The target is a probable inactive acireductone dioxygenase from Chromadorea.

Target sequence: MVQIWQMEAYPCGDPRLPHHLFPPKMINPDELAKRTGTLYWKLDVSDQIGLSKRLTLLKKERSFKREDVFTLDAETTANFQDKIEELFEESCIAEDQARMIIDGCAYYDVEDKDGNWVRILCENGDLILIPAHTNFRFTTTPKNFVKMRRFFKDTENNTD

Starting nanobody, numbered sequentially along the chain: QVQLVESGGGLVQAGGSLRLSCAASGRTSNVAAFGWFRQAPGKERDIVAAILTRRGRTYYADSVKGRFTISRDNAKNTVYLQMNSLKPEDTAVYYCNAARAFSRRYLGGGSWGQGTQVTVSS

The predicted pose of the binder on its target:
């Protein structure tokens, strides 16, 4: 079961630590969707035919037109520390975005309607969709490694 | 496409106030944030303030906090910058920006206005 929890809005210390509240406040994917609009699926990456069919449907339903593979690895990424600090800055994009973890793990933090922050531990086969206009942050775990496919909606006005 | 037209610049004495306006037209649904930037002679264009379109959250450069207020009138599709307690250091061309992505470190791609001059005399 995917691990999702409410966290402090401005965590002290290293963002790559879990930053659970005390006591921990775990939530499920249905509550994640209700509070933030963020959707979650667990995909079987070993079933290439089923995965391909599932991703084709997702791309069609959400109008994702472009994708890439993103890797972040403390052993190979130049200026890794600067990069993870940059990625943890609170961000907002005017289109839906989807991310599927294909190796390693990472945290995605999303802000809910009340200004509370929710942290998602994303691991192999986890797929999330963060809706347009959602404030989010990204970091690794202490493992400092993640590889993921990223999906982008390329609207007619995205180049302005 | 988003078109932006700034107005409200001018000459003002130190300690005075100005209100800048940025009228937006076109497809504003693709805008995550509106921002005000400024560029003094020989300097790079710097962010002054930003406002998120969905939640209305605001951000300010440290040099203007407490003196400047960004706001947005959704019905008029207009973004404002209320500038109070103006200093000679605030002298610059002020630009409105409409961005598809926003973070405090990056301004995403998007549209810019033509700029409006603000001059603060001592």

All structures, and all verdicts on whether an edit helps, hurts or leaves binding alone, are computed rather than measured.

## Mutant 1: F102W

F102W, in the binder's CDR3, is expected to help. Phe102 makes a backbone-to-backbone hydrogen bond with target Cys92. Trp102 keeps it and also packs against target Glu90, Ser91 and Cys92, while binder Arg104 gains a backbone bond to Glu90. The larger ring probably helps seat CDR3 along this stretch of the target. The edit enters the parent sequence, the best design so far.

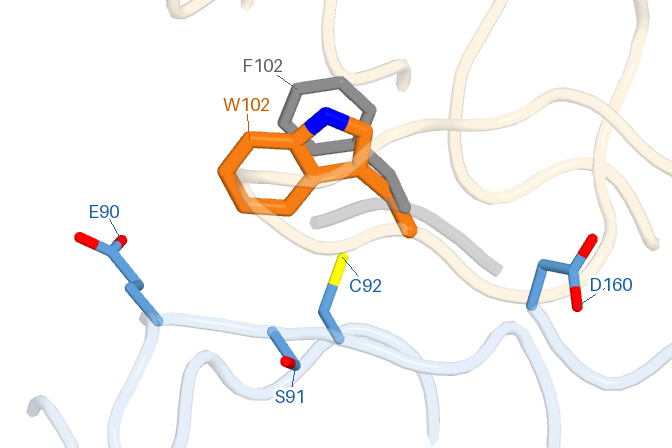
F102W beside target Glu90, Ser91 and Cys92, with the old side chain gray, the new one orange and target residues blue. Only one of the repeated predictions is pictured each time, with dashes for its possible hydrogen bonds; the text counts only contacts that most of the models share.

## Mutant 2: R57K

The CDR2 edit R57K is expected to help, and it is kept. Lys57 forms the same salt bridges as arginine, to target Glu90 and Glu111, so a positive charge still meets this acidic pair. Binder Tyr59 now rests against Glu90, while Trp102 loses its packing on target Cys92. The slimmer lysine may leave Tyr59 more room to settle.

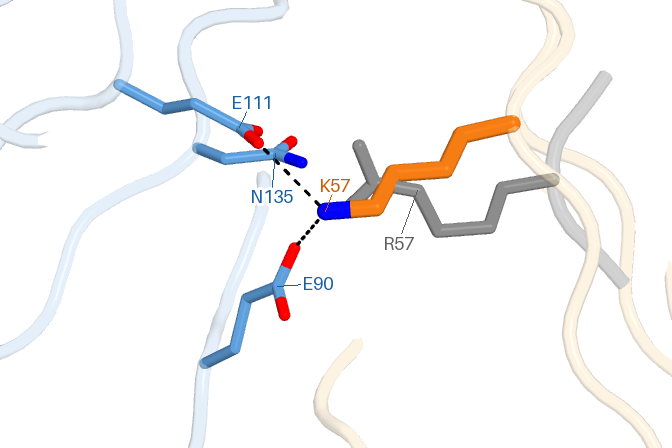
R57K with target Glu90, Glu111 and Asn135.

## Mutant 3: F34Y, A99P, S103T

Together, F34Y in CDR1 and A99P and S103T in CDR3 are expected to help. Positions 34 and 99 have no lasting target contact before or after. Ser103 packs against target Ser91, whereas Thr103 only grazes Glu90 and Ser91. These contacts do not explain the gain, and no edit can be singled out. All three join the parent sequence.

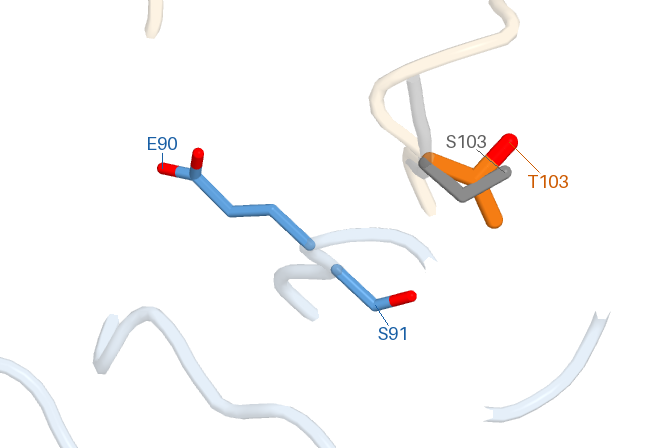
S103T next to target Glu90 and Ser91.

## Mutant 4: R55H, R100Y, T103Y

Combining R55H in CDR2 with R100Y and T103Y in CDR3 is expected to hurt badly. In the parent sequence, Arg55 forms a salt bridge with target Glu111, Arg100 pairs with target Glu95 and Asp154, and Thr103 makes only glancing contact. The mutant cannot be placed reliably on the target, so its contacts are unknown. Lost charge pairs or added bulk at 103 might contribute, but the edits cannot be separated here. The set is dropped.

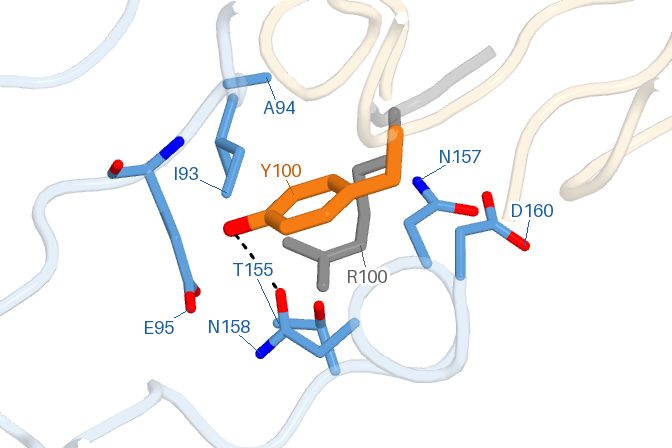
R100Y with target residues including Ile93, Ala94 and Glu95.

## Mutant 5: N30D, T53V, R55Y

N30D in CDR1, with T53V and R55Y in CDR2, is expected to make little difference. Asp30, like asparagine, only brushes target Ala94. Val53 lacks threonine's hydroxyl and replaces a hydrogen bond to target His133 with packing. Tyr55 gives up arginine's salt bridge to target Glu111 and hydrogen bond to the Asp112 backbone, and lies against Asp112 and Lys113 instead.

Elsewhere, binder Val31 and Arg54 gain hydrogen bonds to target His133 and Thr134 respectively, while Arg100 lets go of target Asp154. Gains and losses may cancel, and the parent sequence stays as it is.

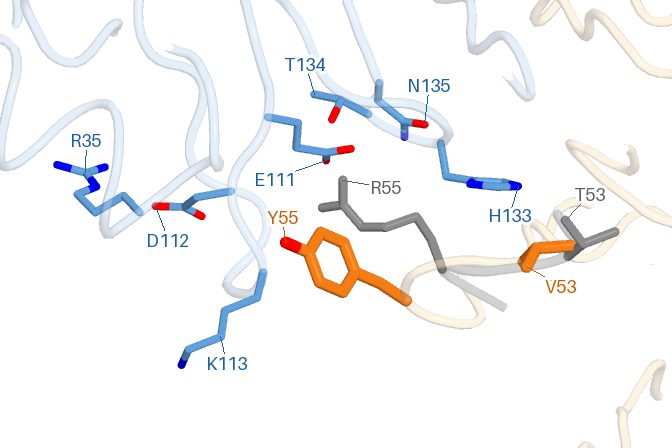
R55Y and T53V with target Glu111, Asp112, Lys113 and His133.

## Mutant 6: A32L, T103I, S111G

A32L in CDR1 plus T103I and S111G in CDR3 are expected to hurt severely. In the parent sequence, Ala32 sits against target Ile93, Thr103 skims target Glu90 and Ser91, and binder Ser111 has no stable contact. No dependable bound structure emerges for the mutant. Leucine may be too large for the space beside Ile93, though either CDR3 edit could also disturb its loop. None is kept.

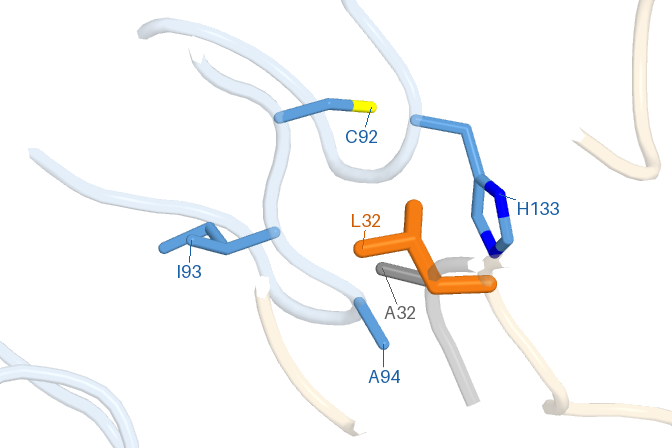
A32L near target Cys92, Ile93, Ala94 and His133.

## Mutant 7: N30D, R55Y, L107E

N30D and R55Y return with the CDR3 edit L107E, and this combination is expected to help. Asp30 again hardly meets target Ala94, and Tyr55 again trades arginine's polar bonds for packing against target Asp112 and Lys113. Neither leucine nor glutamate at 107 holds a target contact. The binder also gains hydrogen bonds from its Ser29 backbone to target His133 and from Arg54 to target Thr134, and its Leu52 settles against target Asn135.

This mutant differs from mutant 5 both in retaining Thr53 and in carrying Glu107, so either could account for the better result. All three edits are carried forward.

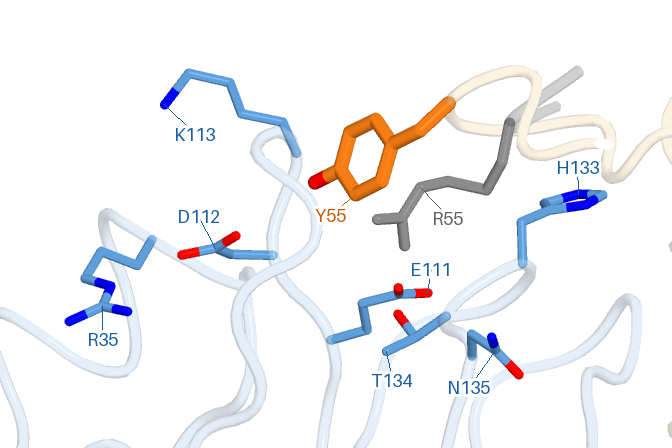
R55Y beside target Glu111, Asp112 and Lys113.

## Mutant 8: L52Y, T53S, R54Y

The adjacent CDR2 edits L52Y, T53S and R54Y are expected to hurt greatly. The original residues all engage one target loop: Leu52 packs against Asn135, Thr53 hydrogen-bonds to His133, and Arg54 lies on His133 and bonds to Thr134. Arg54 also reaches the backbone of target Thr36. The mutant's position on the target is uncertain, but two new aromatic rings could plausibly crowd this patch. The parent sequence is unchanged.

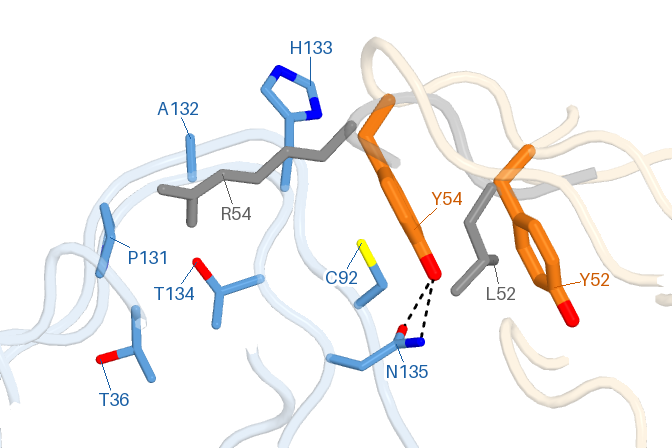
R54Y and L52Y with target Thr36, His133, Thr134 and Asn135.

## Mutant 9: W102D, R104Y, R105H

In CDR3, W102D, R104Y and R105H are expected to hurt a great deal and are discarded. In the parent sequence, Trp102 and Arg104 make backbone bonds to target Cys92 and Glu90, and Arg105 forms a salt bridge with target Glu89. The mutant has no trustworthy placement. Removing a large ring and two positive charges while adding a carboxylate probably suits this acidic stretch poorly, though each edit's share is unknown.

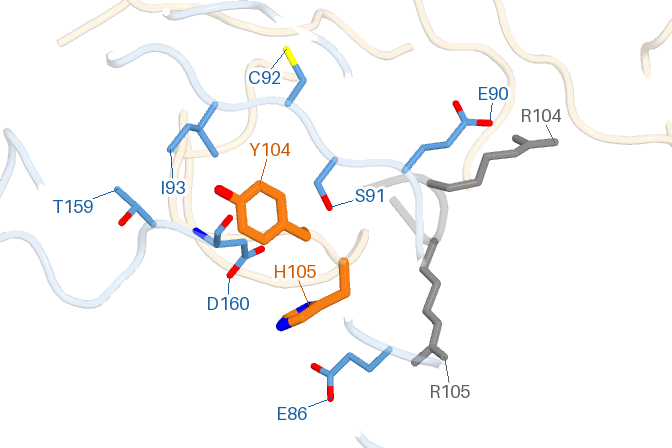
R104Y and R105H, laid onto the parent sequence's pose, with target Glu86, Glu90 and Ser91.

## Mutant 10: T53V, Y55G, A101S

T53V and Y55G in CDR2, with A101S in CDR3, are expected to hurt. Val53 again swaps the hydrogen bond to target His133 for packing. Gly55 has no side chain to lay against target Asp112 and Lys113, and Ser101, like alanine, only grazes target Cys92 and Ile93. Binder Ser29 and Leu52 also lose their contacts with target His133 and Asn135. Losing the ring at 55 is a plausible cause, although it is not tested alone. The edits are left behind.

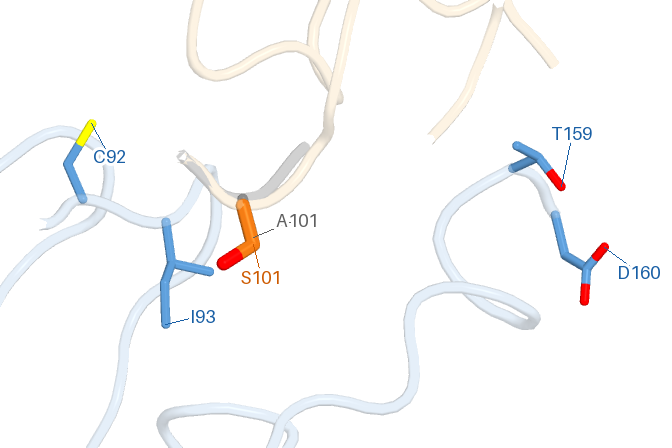
A101S next to target Cys92 and Ile93.

## Mutant 11: R54K

Binding is expected to stay about the same with R54K in CDR2. Lys54 preserves the packing on target His133 and the hydrogen bond to Thr134, but loses the bond to the Thr36 backbone. Binder Trp102 regains its packing on target Cys92. The Thr36 bond appears dispensable when a long, basic side chain maintains the other contacts. The parent sequence retains Arg54.

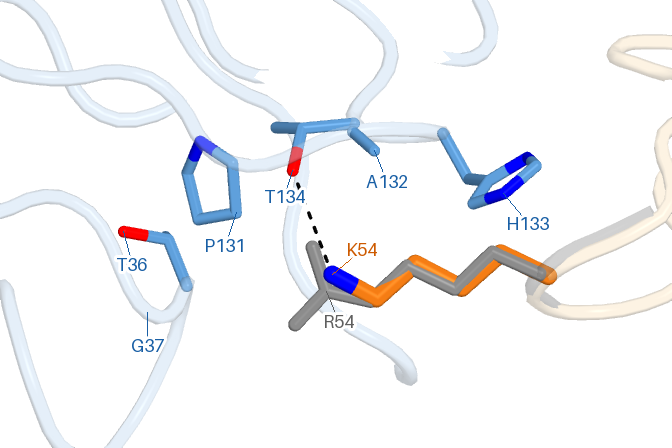
R54K among target Thr36, His133 and Thr134.

## Mutant 12: R104S

Shortening a CDR3 side chain with R104S is expected to hurt. Ser104 keeps the backbone bond to target Glu90 and adds a hydrogen bond to Glu89, but no longer packs against Glu90. A small hydroxyl seems a poor substitute for arginine's length and positive charge beside two glutamates. Arg104 stays.

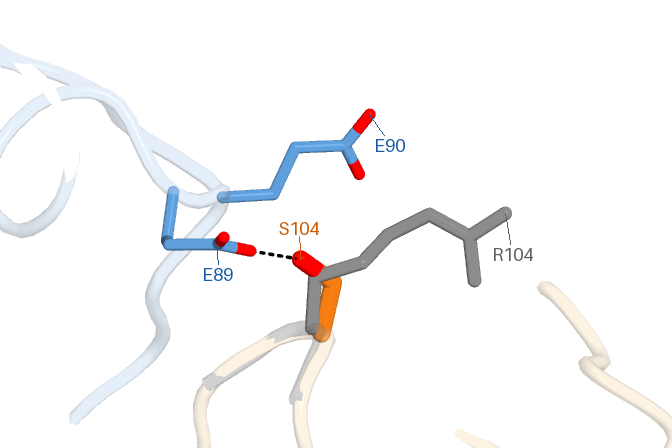
R104S with target Glu89 and Glu90.

## Mutant 13: R100Y

On its own, the CDR3 edit R100Y is expected to help. Arg100 forms salt bridges with target Glu95 and Asp154. Tyr100 gives these up, keeps the backbone bond to target Ala94, packs along Ile93, Ala94 and Glu95, and hydrogen-bonds to Glu95. Binder Thr53 loses its bond to target His133.

A ring covering this partly nonpolar stretch appears to be worth more than the charge pairs. The result also suggests that mutant 4 suffers from its other edits or from the combination. Tyr100 enters the parent sequence.

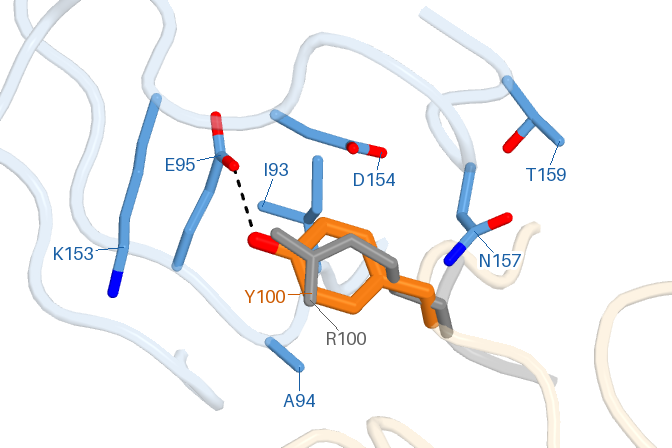
R100Y with target Ile93, Ala94, Glu95 and Asp154.

## Mutant 14: S29Y, Y59K, A101I

S29Y, Y59K and A101I, one in each CDR, are expected to hurt as a set. Tyr29 keeps the backbone bond to target His133 and adds packing on Ala132 and His133. Ile101 rests on target Ile93 as alanine does. Lys59 forms a salt bridge with target Glu90, in place of tyrosine's packing there and its hydrogen bonds to Glu90 and Asn135. Binder Arg104 also stops packing against Glu90. The lost contacts point toward Y59K without isolating it, and none of the edits is adopted.

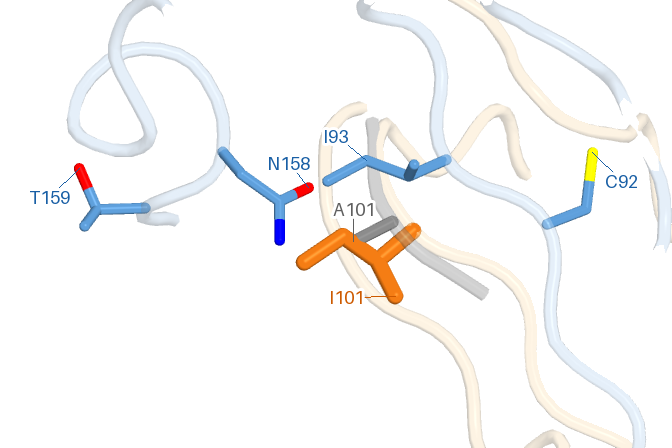
A101I beside target Cys92 and Ile93.

## Mutant 15: Y55F

Y55F in CDR2 is expected to be roughly neutral. Phe55 lies against target Asp112 and Lys113 just as tyrosine does, which suggests that the ring supplies the contact and the hydroxyl adds little. The parent sequence keeps Tyr55.

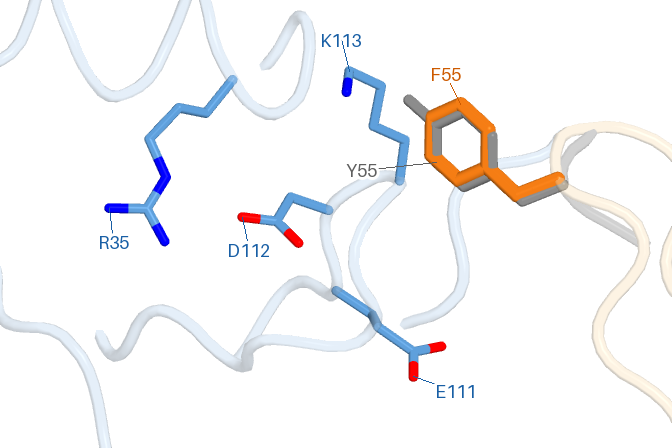
Y55F with target Asp112 and Lys113.

## Mutant 16: Y100N

The single CDR3 edit Y100N is expected to hurt sharply. Asn100 retains the backbone bond to target Ala94 and contacts target Asn157, but loses the packing along Ile93 to Glu95 and the hydrogen bond to Glu95. Binder Tyr59 also loses its packing on target Glu90 and its bond to Asn135, although Thr53 regains its bond to target His133. A short amide apparently cannot replace the broad surface of tyrosine, and the edit is not kept.

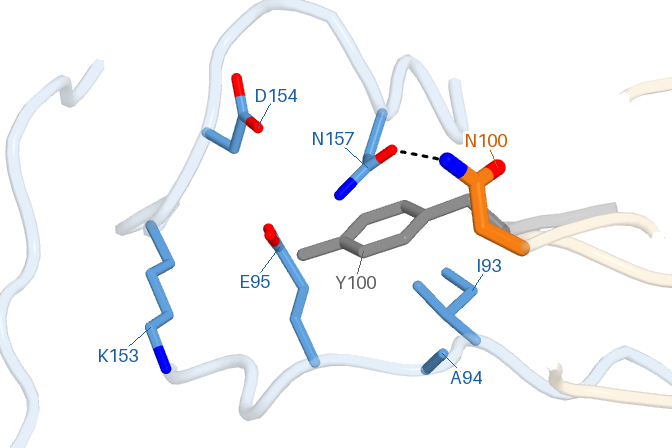
Y100N with target Ile93, Ala94, Glu95 and Asn157.

## The best design

Mutant 13 is the best design overall and is predicted to bind far better than the starting nanobody. It carries N30D, F34Y, R55Y, R57K, A99P, R100Y, F102W, S103T and L107E.

Final sequence: QVQLVESGGGLVQAGGSLRLSCAASGRTSDVAAYGWFRQAPGKERDIVAAILTRYGKTYYADSVKGRFTISRDNAKNTVYLQMNSLKPEDTAVYYCNAPYAWTRRYEGGGSWGQGTQVTVSS

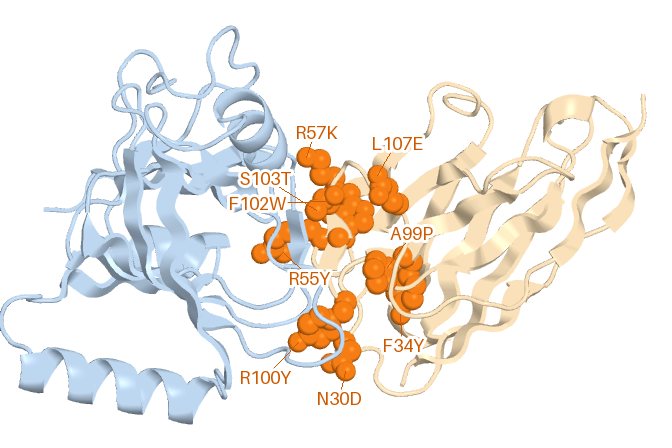
The final complex, with the target pale blue, the binder pale orange and side chains that differ from the start as orange spheres.

## What the target wants

The predictions favor a CDR3 that follows target Glu89 to Glu95, held by backbone hydrogen bonds from binder positions 100, 102 and 104. Single edits support a large side chain at each: tyrosine at 100, tryptophan at 102 and arginine at 104. Positive charge suits the nearby glutamates, with binder Arg105 meeting target Glu89 and Lys57, preferred over arginine, bridging target Glu90 and Glu111.

In CDR2, the favored designs have tyrosine or phenylalanine at 55 against target Asp112 and Lys113, and arginine or lysine at 54 against target His133 and Thr134. Binder Ala32, Leu52 and Tyr59 also look worth keeping, though that evidence comes only from combined edits.

Short polar residues at 100 and 104 are the clearest things to avoid. With less certainty about the individual edits, the predictions also disfavor extra bulk at 32, aromatic rings at 52 and 54, glycine at 55, lysine at 59, and a shift toward negative charge across binder positions 102 to 105.